The target was a DUF433 domain-containing protein from Clostridia: MQEISPGIVVDPEIKGGKPVIKGTRVPVDLLLGKLAGGATYEEVMEEYELTRDQIYAALRFAATVSTPITCNTTGRDLE

The starting binder was an antibody Fv: VH: QVQLQESGPGLVEPSGTLSLTCAVSGGSDFGSQFWTWVRQTPGTGLEWIGEIDYTLSTDYNPSLKSRVTISVDKSKNQFSLKLSSVIAADTAAYYCARESMSKNAIAYWGQGTLVTVSS VL: DIQMTQSPSSLSASVGDRVSITCRASQNIDVGLNWYQQKPGKAPKLLINAGKTLQSGVPSRVSGSGSGTDFTLTISSLQSEDFATYYCQQAHTDSWTFGQGTKVEIK

Predicted complex (target, then binder):
């Protein structure tokens, strides 16, 4: 098991190594899909029995993986 | 509250295929859940058979994997178990269930149905 | 494959007794252990997840403890509704396994 972002872990023995919320089997991609489909935080918290901080951990992780790739010609993007 | 009900033939001939369906009513989004089969043999204990998730990906008990298929019919809010090449040791009570992903546990159980493999 | 061994296989006790059931995992499962109660003719009912987290509606006389390989379910003052069979289950991996069960009978 490896914590790849605060509160988000991967483990080959858990959902084939999908990122999940630490201490659960709730996949990040499932949570993001529900929110993107219009579910409220309150609905997701109740449905999956999560705290708001656990949802924020998933969102923070998603924001990290969506960071633009630094390009030599522009050189000013996030690292 | 989610309710689960198993159905299917209670008697299966040896080497045949055990086929069960779980009808799900109540609860929230059927397509966003983990669905599970568990069995219990008389005089023994509970045995996890496998699960199917919201991506239709399956995980099976290694001891049964070669004979098990779990599938979903989202249009009917149903999921199914097929166990091929059955033997007397497959005689058991079969439960369908819904997992709680956050608790990492089997939170909601059907009533169970007895399937007998007669020789 | 993680084997779960419960002890004892059965016990006889009276109302008011303190009882304990142990569950041993064949390898470290951290706190990835659940406890279920099953009464005759009924489906199992989740009592405890993650070693010690009590489910809603479960009376406070029921508790779980342990981590790693050794876990205990304790009922501090047995009541008539507690006579049942109890199962532990590891949830550390995607290949879930149960203990063989402990039957708690009236003495």
């Amino acid at each position: 098991m490896q914590e790849i972002s605060p509160g988000i872990v991967v483990d080959p023995e858990i959902k084939g190594g999908k990122p999940v919320i630490k201490g659960t089997r709730v996949p990040v991609d499932l949570l993001l899909g529900k929110l993107a489909g219009g579910a409220t935080y309150e609905e997701v918290m109740e449905e999956y029995e999560l705290t708001r901080d656990q949802i924020y951990a998933a969102l923070r992780f998603a924001a990290t993986v969506s960071t633009p790739i630094t390009c030599n010609t522009t050189g000013r993007d996030l690292e | 509250q989610v309710q689960l009900q198993e159905s299917g033939p209670g008697l299966v001939e040896p080497s045949g295929t055990l086929s069960l369906t779980c009808a799900v009513s109540g609860g929230s989004d059927f397509g966003s859940q983990f669905w599970t089969w568990v069995r219990q043999t008389p005089g023994t204990g509970l045995e996890w058979i496998g699960e199917i998730d919201y991506t239709l990906s399956t995980d099976y008990n290694p001891s049964l994997k070669s004979r098990v298929t779990i599938s979903v019919d989202k249009s009917k809010n149903q999921f199914s178990l097929k166990l091929s090449s059955v033997i007397a040791a497959d005689t058991a009570a079969y439960y369908c269930a819904r997992e709680s992903m956050s608790k990492n546990a089997i939170a909601y159980w059907g009533q169970g149905t007895l399937v007998t493999v007669s020789s | 494959d993680i084997q779960m061994t419960q002890s004892p296989s059965s016990l006889s006790a009276s109302v008011g007794d303190r009882v304990s059931i142990t569950c041993r995992a064949s390898q470290n499962i951290d706190v990835g252990l659940n406890w279920y109660q099953q009464k005759p003719g009924k489906a199992p009912k989740l009592l405890i997840n993650a070693g010690k987290t009590l489910q809603s509606g479960v009376p406070s006389r029921v508790s779980g403890s342990g981590s790693g390989t050794d876990f205990t379910l304790t009922i501090s003052s047995l009541q008539s509704e507690d006579f049942a069979t109890y199962y532990c289950q590891q949830a550390h991996t995607d290949s879930w396994t149960f203990g063989q069960g402990t039957k708690v009978e009236i003495k």

The site combined loop residues, including Asp11, Glu13 to Lys15, Lys18, Arg25 to Pro27 and Glu49, with helical Asp29, Leu30, Lys34, Glu47 and Tyr48. Numbering is sequential along each chain, and binder residues are marked heavy-chain or light-chain. All structures and binding effects came from a prediction model and are presumably reasonable estimates, but none was measured. Each design was built on and compared with the template, the best sequence up to that point.

## Design 1

Heavy-chain Tyr54 to Met was combined with heavy-chain Ser102 to Glu. The tyrosine had hydrogen-bonded to target Lys18 and Asp29 and packed against Pro27, Asp29 and Leu30; the serine had hydrogen-bonded to Glu49 and the Tyr48 backbone. The pair was predicted to hinder binding severely. No reliable complex emerged. Losing the aromatic ring and placing an acid beside Glu49 were both plausible causes.

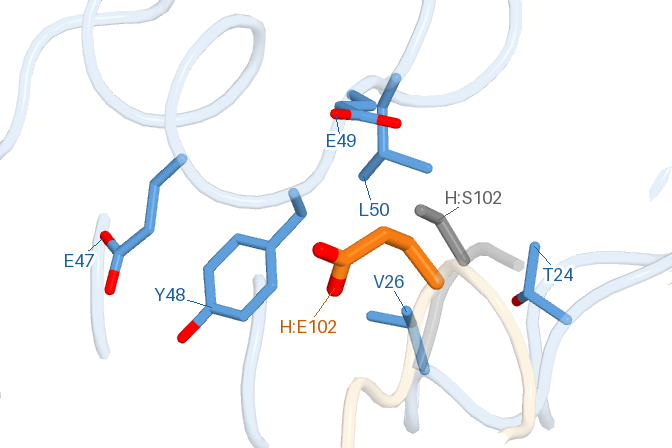
Heavy-chain Ser102 to Glu near target Tyr48 and Glu49, with the old side chain gray, the new one orange and the target blue. In every panel, a dashed line is a polar contact in that particular model; the description keeps to bonds found in a majority of the models.

## Design 2

Heavy-chain Met101 to Leu changed a CDR-H3 residue that lay against target Val26, Leu30 and Tyr48 and made a backbone hydrogen bond with Arg25. Modelled binding moved neither up nor down. Leucine kept that bond and exchanged contact with Leu30 for Arg25, suggesting that either hydrophobic side chain suited this patch.

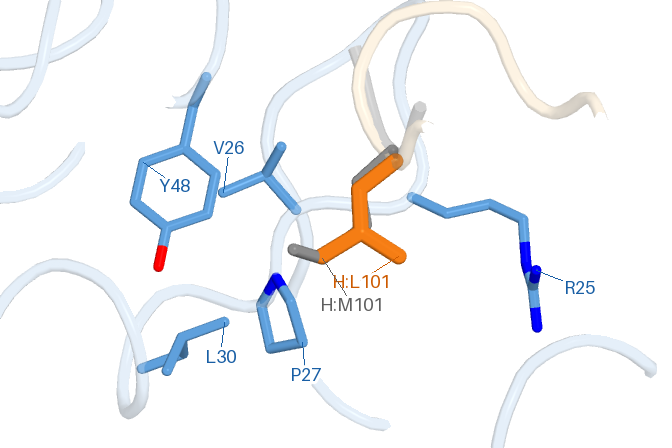
Heavy-chain Met101 to Leu among target Arg25, Val26, Leu30 and Tyr48.

## Design 3

The heavy-chain mutations Asp29 to Leu, Tyr54 to Leu and Met101 to Ile replaced, respectively, a salt-bridge partner of target Lys34, the ring on Pro27 and the side chain against Val26. This variant greatly reduced predicted binding. The model could not place it with confidence, and lost polar contacts could not be separated from a possibly poor fit of the β-branched isoleucine.

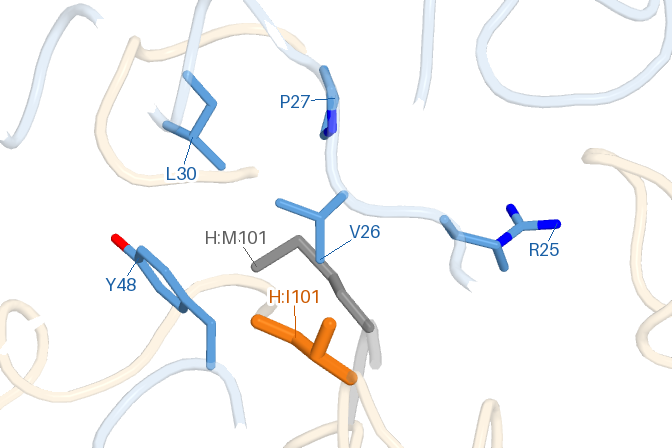
Heavy-chain Met101 to Ile beside target Val26, Leu30 and Tyr48.

## Design 4

Heavy-chain Ser28 to Gly removed a CDR-H1 side chain that hydrogen-bonded to target Glu47. The binder was expected to bind about as tightly as the template. Glycine only grazed Glu47, so the bond seemed dispensable, perhaps because heavy-chain Gln33 also engaged that glutamate.

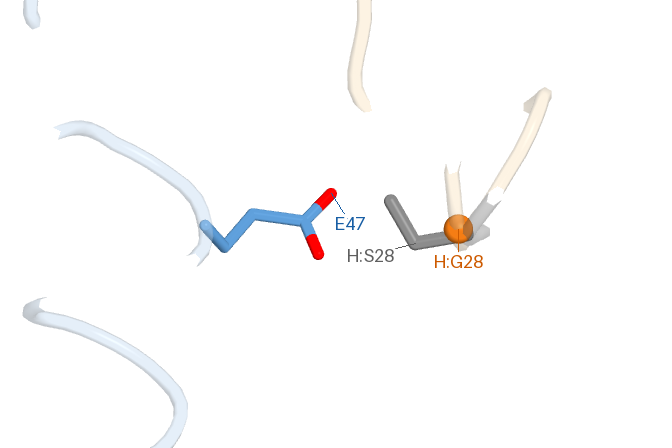
Heavy-chain Ser28 to Gly beside target Glu47.

## Design 5

Heavy-chain Ser28 to Gly, at the Glu47 contact, was paired with light-chain Ala91 to Ser, at a position with no stable target contact. The pair was a neutral change for predicted binding. Neither new residue consistently reached the target, so the added hydroxyl apparently offered the interface nothing.

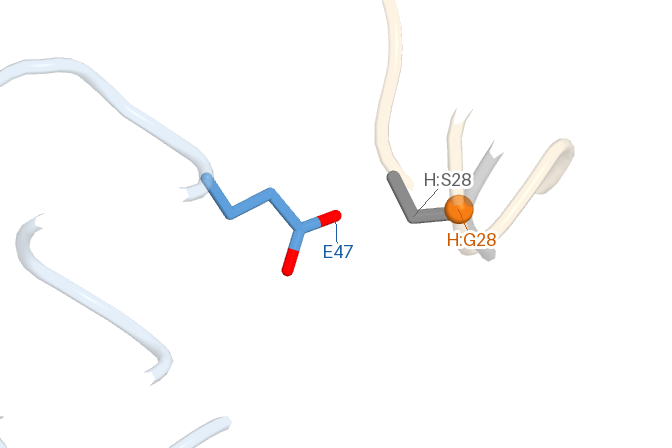
Heavy-chain Ser28 to Gly near target Glu47.

## Design 6

Heavy-chain Tyr54 to Leu was tested alone, replacing the CDR-H2 residue that spanned target Lys18, Pro27, Asp29 and Leu30. The mutation was predicted to hinder binding. Leucine reached only Leu30. Heavy-chain Asp53 and Asp59 also lost their salt bridges to Lys15, although heavy-chain Ser32 gained a hydrogen bond to Glu47. The tyrosine probably both gripped the target and positioned its own loop.

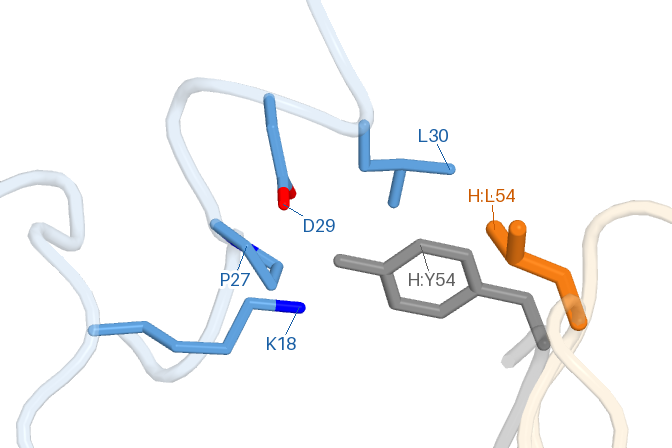
Heavy-chain Tyr54 to Leu near target Lys18, Pro27, Asp29 and Leu30.

## Design 7

Heavy-chain Ser28 to Gly, Thr55 to Ile and Glu99 to Gln altered a hydrogen bond to target Glu47, a glancing contact with Lys18 and a salt bridge to Arg25, respectively. Per the model, binding stayed level with the template. Glycine lost Glu47, isoleucine still only brushed Lys18, and glutamine hydrogen-bonded to Arg25. A neutral partner may have sufficed because heavy-chain Glu51 and light-chain Asp94 still paired with that arginine.

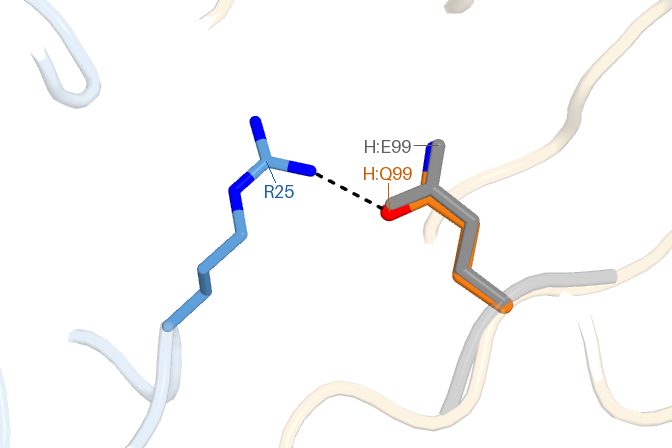
Heavy-chain Glu99 to Gln beside target Arg25.

## Design 8

Heavy-chain Lys103 to His replaced a salt-bridge partner of target Glu49. The variant did essentially nothing to predicted binding. Histidine scarcely met Glu49, but hydrogen bonds from heavy-chain Ser100 and Ser102 may have made the bridge redundant.

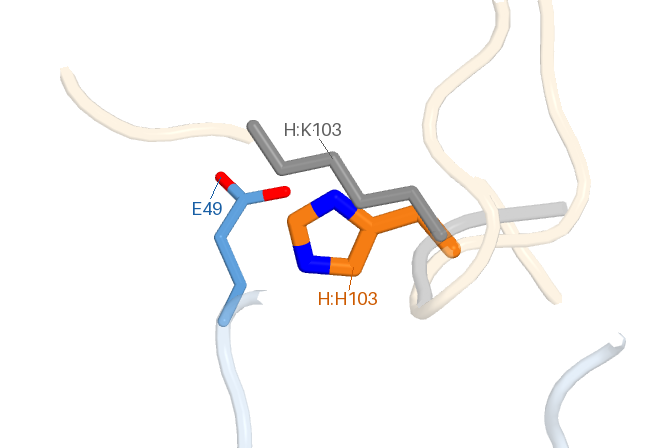
Heavy-chain Lys103 to His beside target Glu49.

## Design 9

Light-chain His92 to Arg changed a CDR-L3 residue that made only slight contact with target Ile14. The binder was now expected to bind more tightly, and it became the template. Arginine formed a salt bridge with Asp11, its length and positive charge probably recruiting an acid that histidine had left unused.

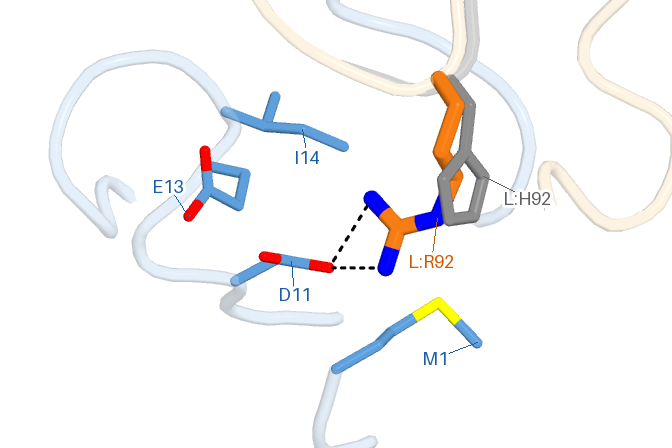
Light-chain His92 to Arg near target Asp11, Glu13 and Ile14.

## Design 10

Heavy-chain Phe34 to Ile, Tyr54 to Phe and Asp59 to Thr were combined. These residues had, respectively, packed against target Lys15 and Arg25, bridged Lys18 and Asp29 while covering Pro27 and Leu30, and formed a salt bridge with Lys15. The set was a setback for predicted binding. The new phenylalanine kept Pro27 and Leu30 but had no hydroxyl for hydrogen bonding. Isoleucine hardly reached Lys15, threonine made no lasting contact, and heavy-chain Glu51 lost its bridge to Lys15. Any of these losses could have contributed.

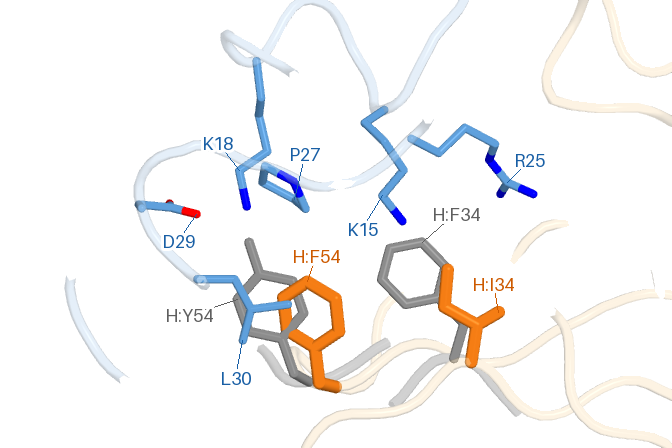
Heavy-chain Tyr54 to Phe and Phe34 to Ile near target Lys15, Lys18, Arg25 and Pro27.

## Design 11

Heavy-chain Met101 to Leu, on the hydrophobic patch at target Val26, was joined by heavy-chain Ser102 to Gly, where serine had bonded to Glu49 and the Tyr48 backbone. The pair was predicted to help binding and was carried forward. Leucine sat as in design 2, while glycine made a backbone-to-backbone hydrogen bond with Tyr48. Heavy-chain Ser32 gained contacts with Lys34 and Tyr48, and heavy-chain Lys103 packed against Glu49, although heavy-chain Asp59 released Lys15. Since leucine alone had been neutral, glycine or the combination probably let the loop settle closer.

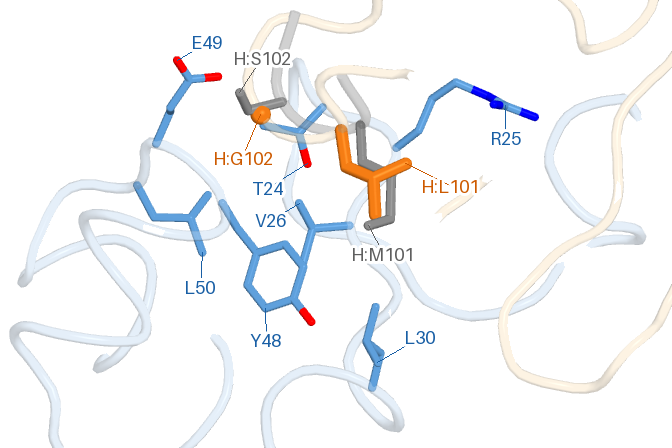
Heavy-chain Met101 to Leu and Ser102 to Gly near target Val26, Tyr48 and Glu49.

## Design 12

Heavy-chain Asp29 to Glu lengthened the partner of target Lys34, and heavy-chain Ser100 to Pro replaced a residue hydrogen-bonded to Glu49. Modelled binding moved sharply downward. Glutamate kept the salt bridge, whereas proline merely rested against Glu49. Contacts shifted elsewhere, with heavy-chain Phe34 leaving Arg25 and heavy-chain Ser32 leaving Lys34. Proline may have distorted CDR-H3, or the longer acid displaced CDR-H1.

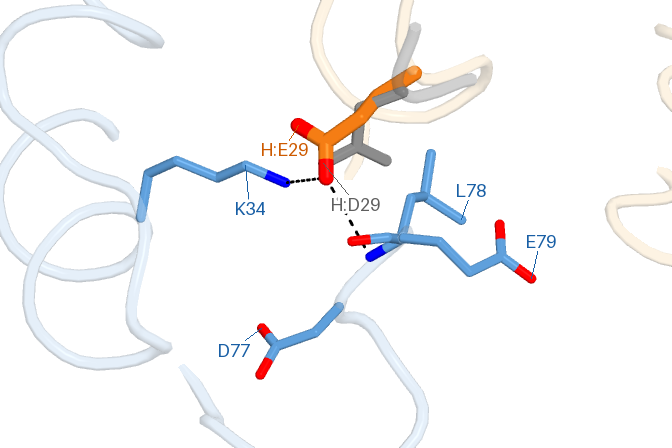
Heavy-chain Asp29 to Glu near target Lys34, with the old binder superposed on the new pose.

## Design 13

Heavy-chain Ser32 to Ala and Glu99 to Gln were combined with light-chain Gly32 to Asn. The serine had touched target Lys34 and bonded to Tyr48, the glutamate had paired with Arg25, and the glycine had no stable contact. The variant improved predicted binding and became the template. Alanine retained only a backbone hydrogen bond to Tyr48, glutamine hydrogen-bonded to Arg25, and asparagine stayed off the target. Heavy-chain Asp59 regained its bridge to Lys15. These contacts did not clearly explain the gain, and no single mutation could be credited.

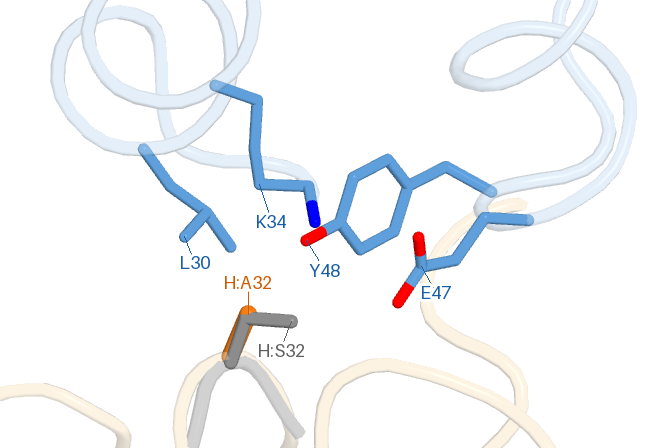
Heavy-chain Ser32 to Ala near target Lys34 and Tyr48.

## Design 14

Heavy-chain Tyr54 to Lys, heavy-chain Asn104 to Glu and light-chain Arg92 to Lys changed the ring beside target Lys18 and Pro27, a residue packed against Arg25, and the partner of Asp11, respectively. The binder was expected to bind far less tightly. No dependable pose was found. Losing the tyrosine had been costly in design 6, and lysine might also repel Lys18, but the other mutations could have contributed.

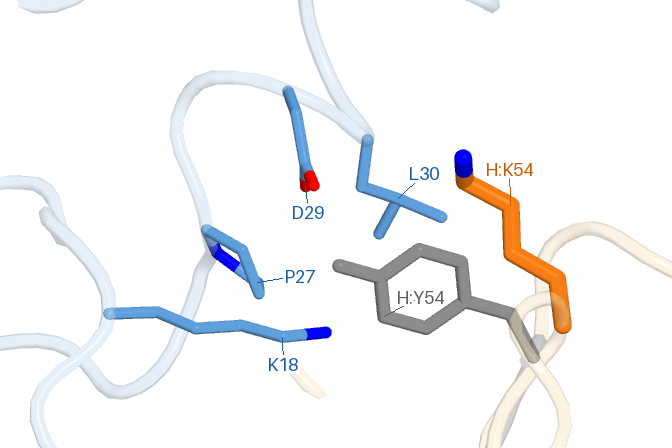
Heavy-chain Tyr54 to Lys near target Lys18, Pro27 and Asp29.

## Design 15

Heavy-chain Leu101 to His and Gly102 to Leu replaced the residues whose backbones bonded to target Arg25 and Tyr48; the leucine had also packed against Arg25, Val26 and Tyr48. The pair was a major setback for predicted binding. The binder's placement became uncertain. A polar ring may have suited the hydrophobic patch poorly, and added bulk beside it may have blocked close backbone approach.

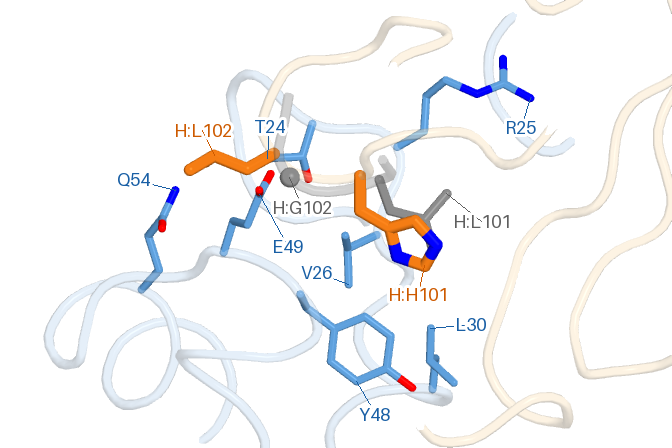
Heavy-chain Leu101 to His and Gly102 to Leu near target Arg25, Val26 and Tyr48.

## Design 16

Heavy-chain Asp59 to Glu lengthened a salt-bridge partner of target Lys15. The mutation was predicted to be binding-neutral. Glutamate made only marginal contact, but heavy-chain Glu51 and Asp53 presumably continued to satisfy the lysine.

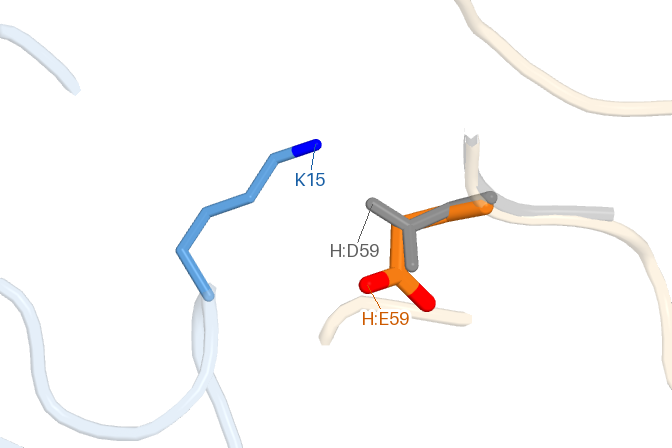
Heavy-chain Asp59 to Glu beside target Lys15.

## Final design and target preferences

Design 13 was the best overall: VH: QVQLQESGPGLVEPSGTLSLTCAVSGGSDFGAQFWTWVRQTPGTGLEWIGEIDYTLSTDYNPSLKSRVTISVDKSKNQFSLKLSSVIAADTAAYYCARQSLGKNAIAYWGQGTLVTVSS VL: DIQMTQSPSSLSASVGDRVSITCRASQNIDVNLNWYQQKPGKAPKLLINAGKTLQSGVPSRVSGSGSGTDFTLTISSLQSEDFATYYCQQARTDSWTFGQGTKVEIK

It carried heavy-chain Ser32 to Ala, Glu99 to Gln, Met101 to Leu and Ser102 to Gly, with light-chain Gly32 to Asn and His92 to Arg. Its interface was modelled with confidence, and its predicted binding far exceeded that of the starting Fv.

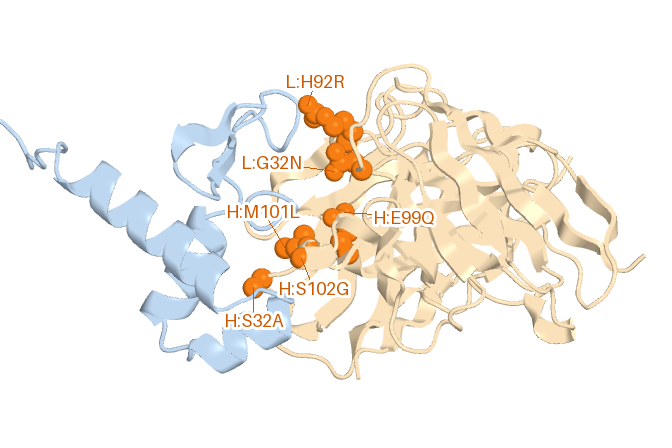
The final complex, with the target pale blue, the binder pale orange and side chains that differ from the start as orange spheres.

The predictions favored tyrosine at heavy-chain 54, offering a ring to target Pro27 and Leu30 and hydrogen bonds to Lys18 and Asp29. They favored leucine or methionine at heavy-chain 101 against Val26 and Tyr48, glycine beside the leucine at 102, and arginine at light-chain 92 to reach Asp11. Target Lys15 and Arg25 were held by acids, notably heavy-chain Glu51 and Asp53 and light-chain Asp94, with packing from heavy-chain Phe34. Side-chain bonds from heavy-chain 28, 59, 99 and 103 appeared more negotiable.

The clearest change to avoid was replacing heavy-chain Tyr54. On evidence from combined mutations only, the predictions also disfavored heavy-chain proline at 100, histidine or isoleucine at 101, acidic or bulky residues at 102, and substitutions at 29 or 34.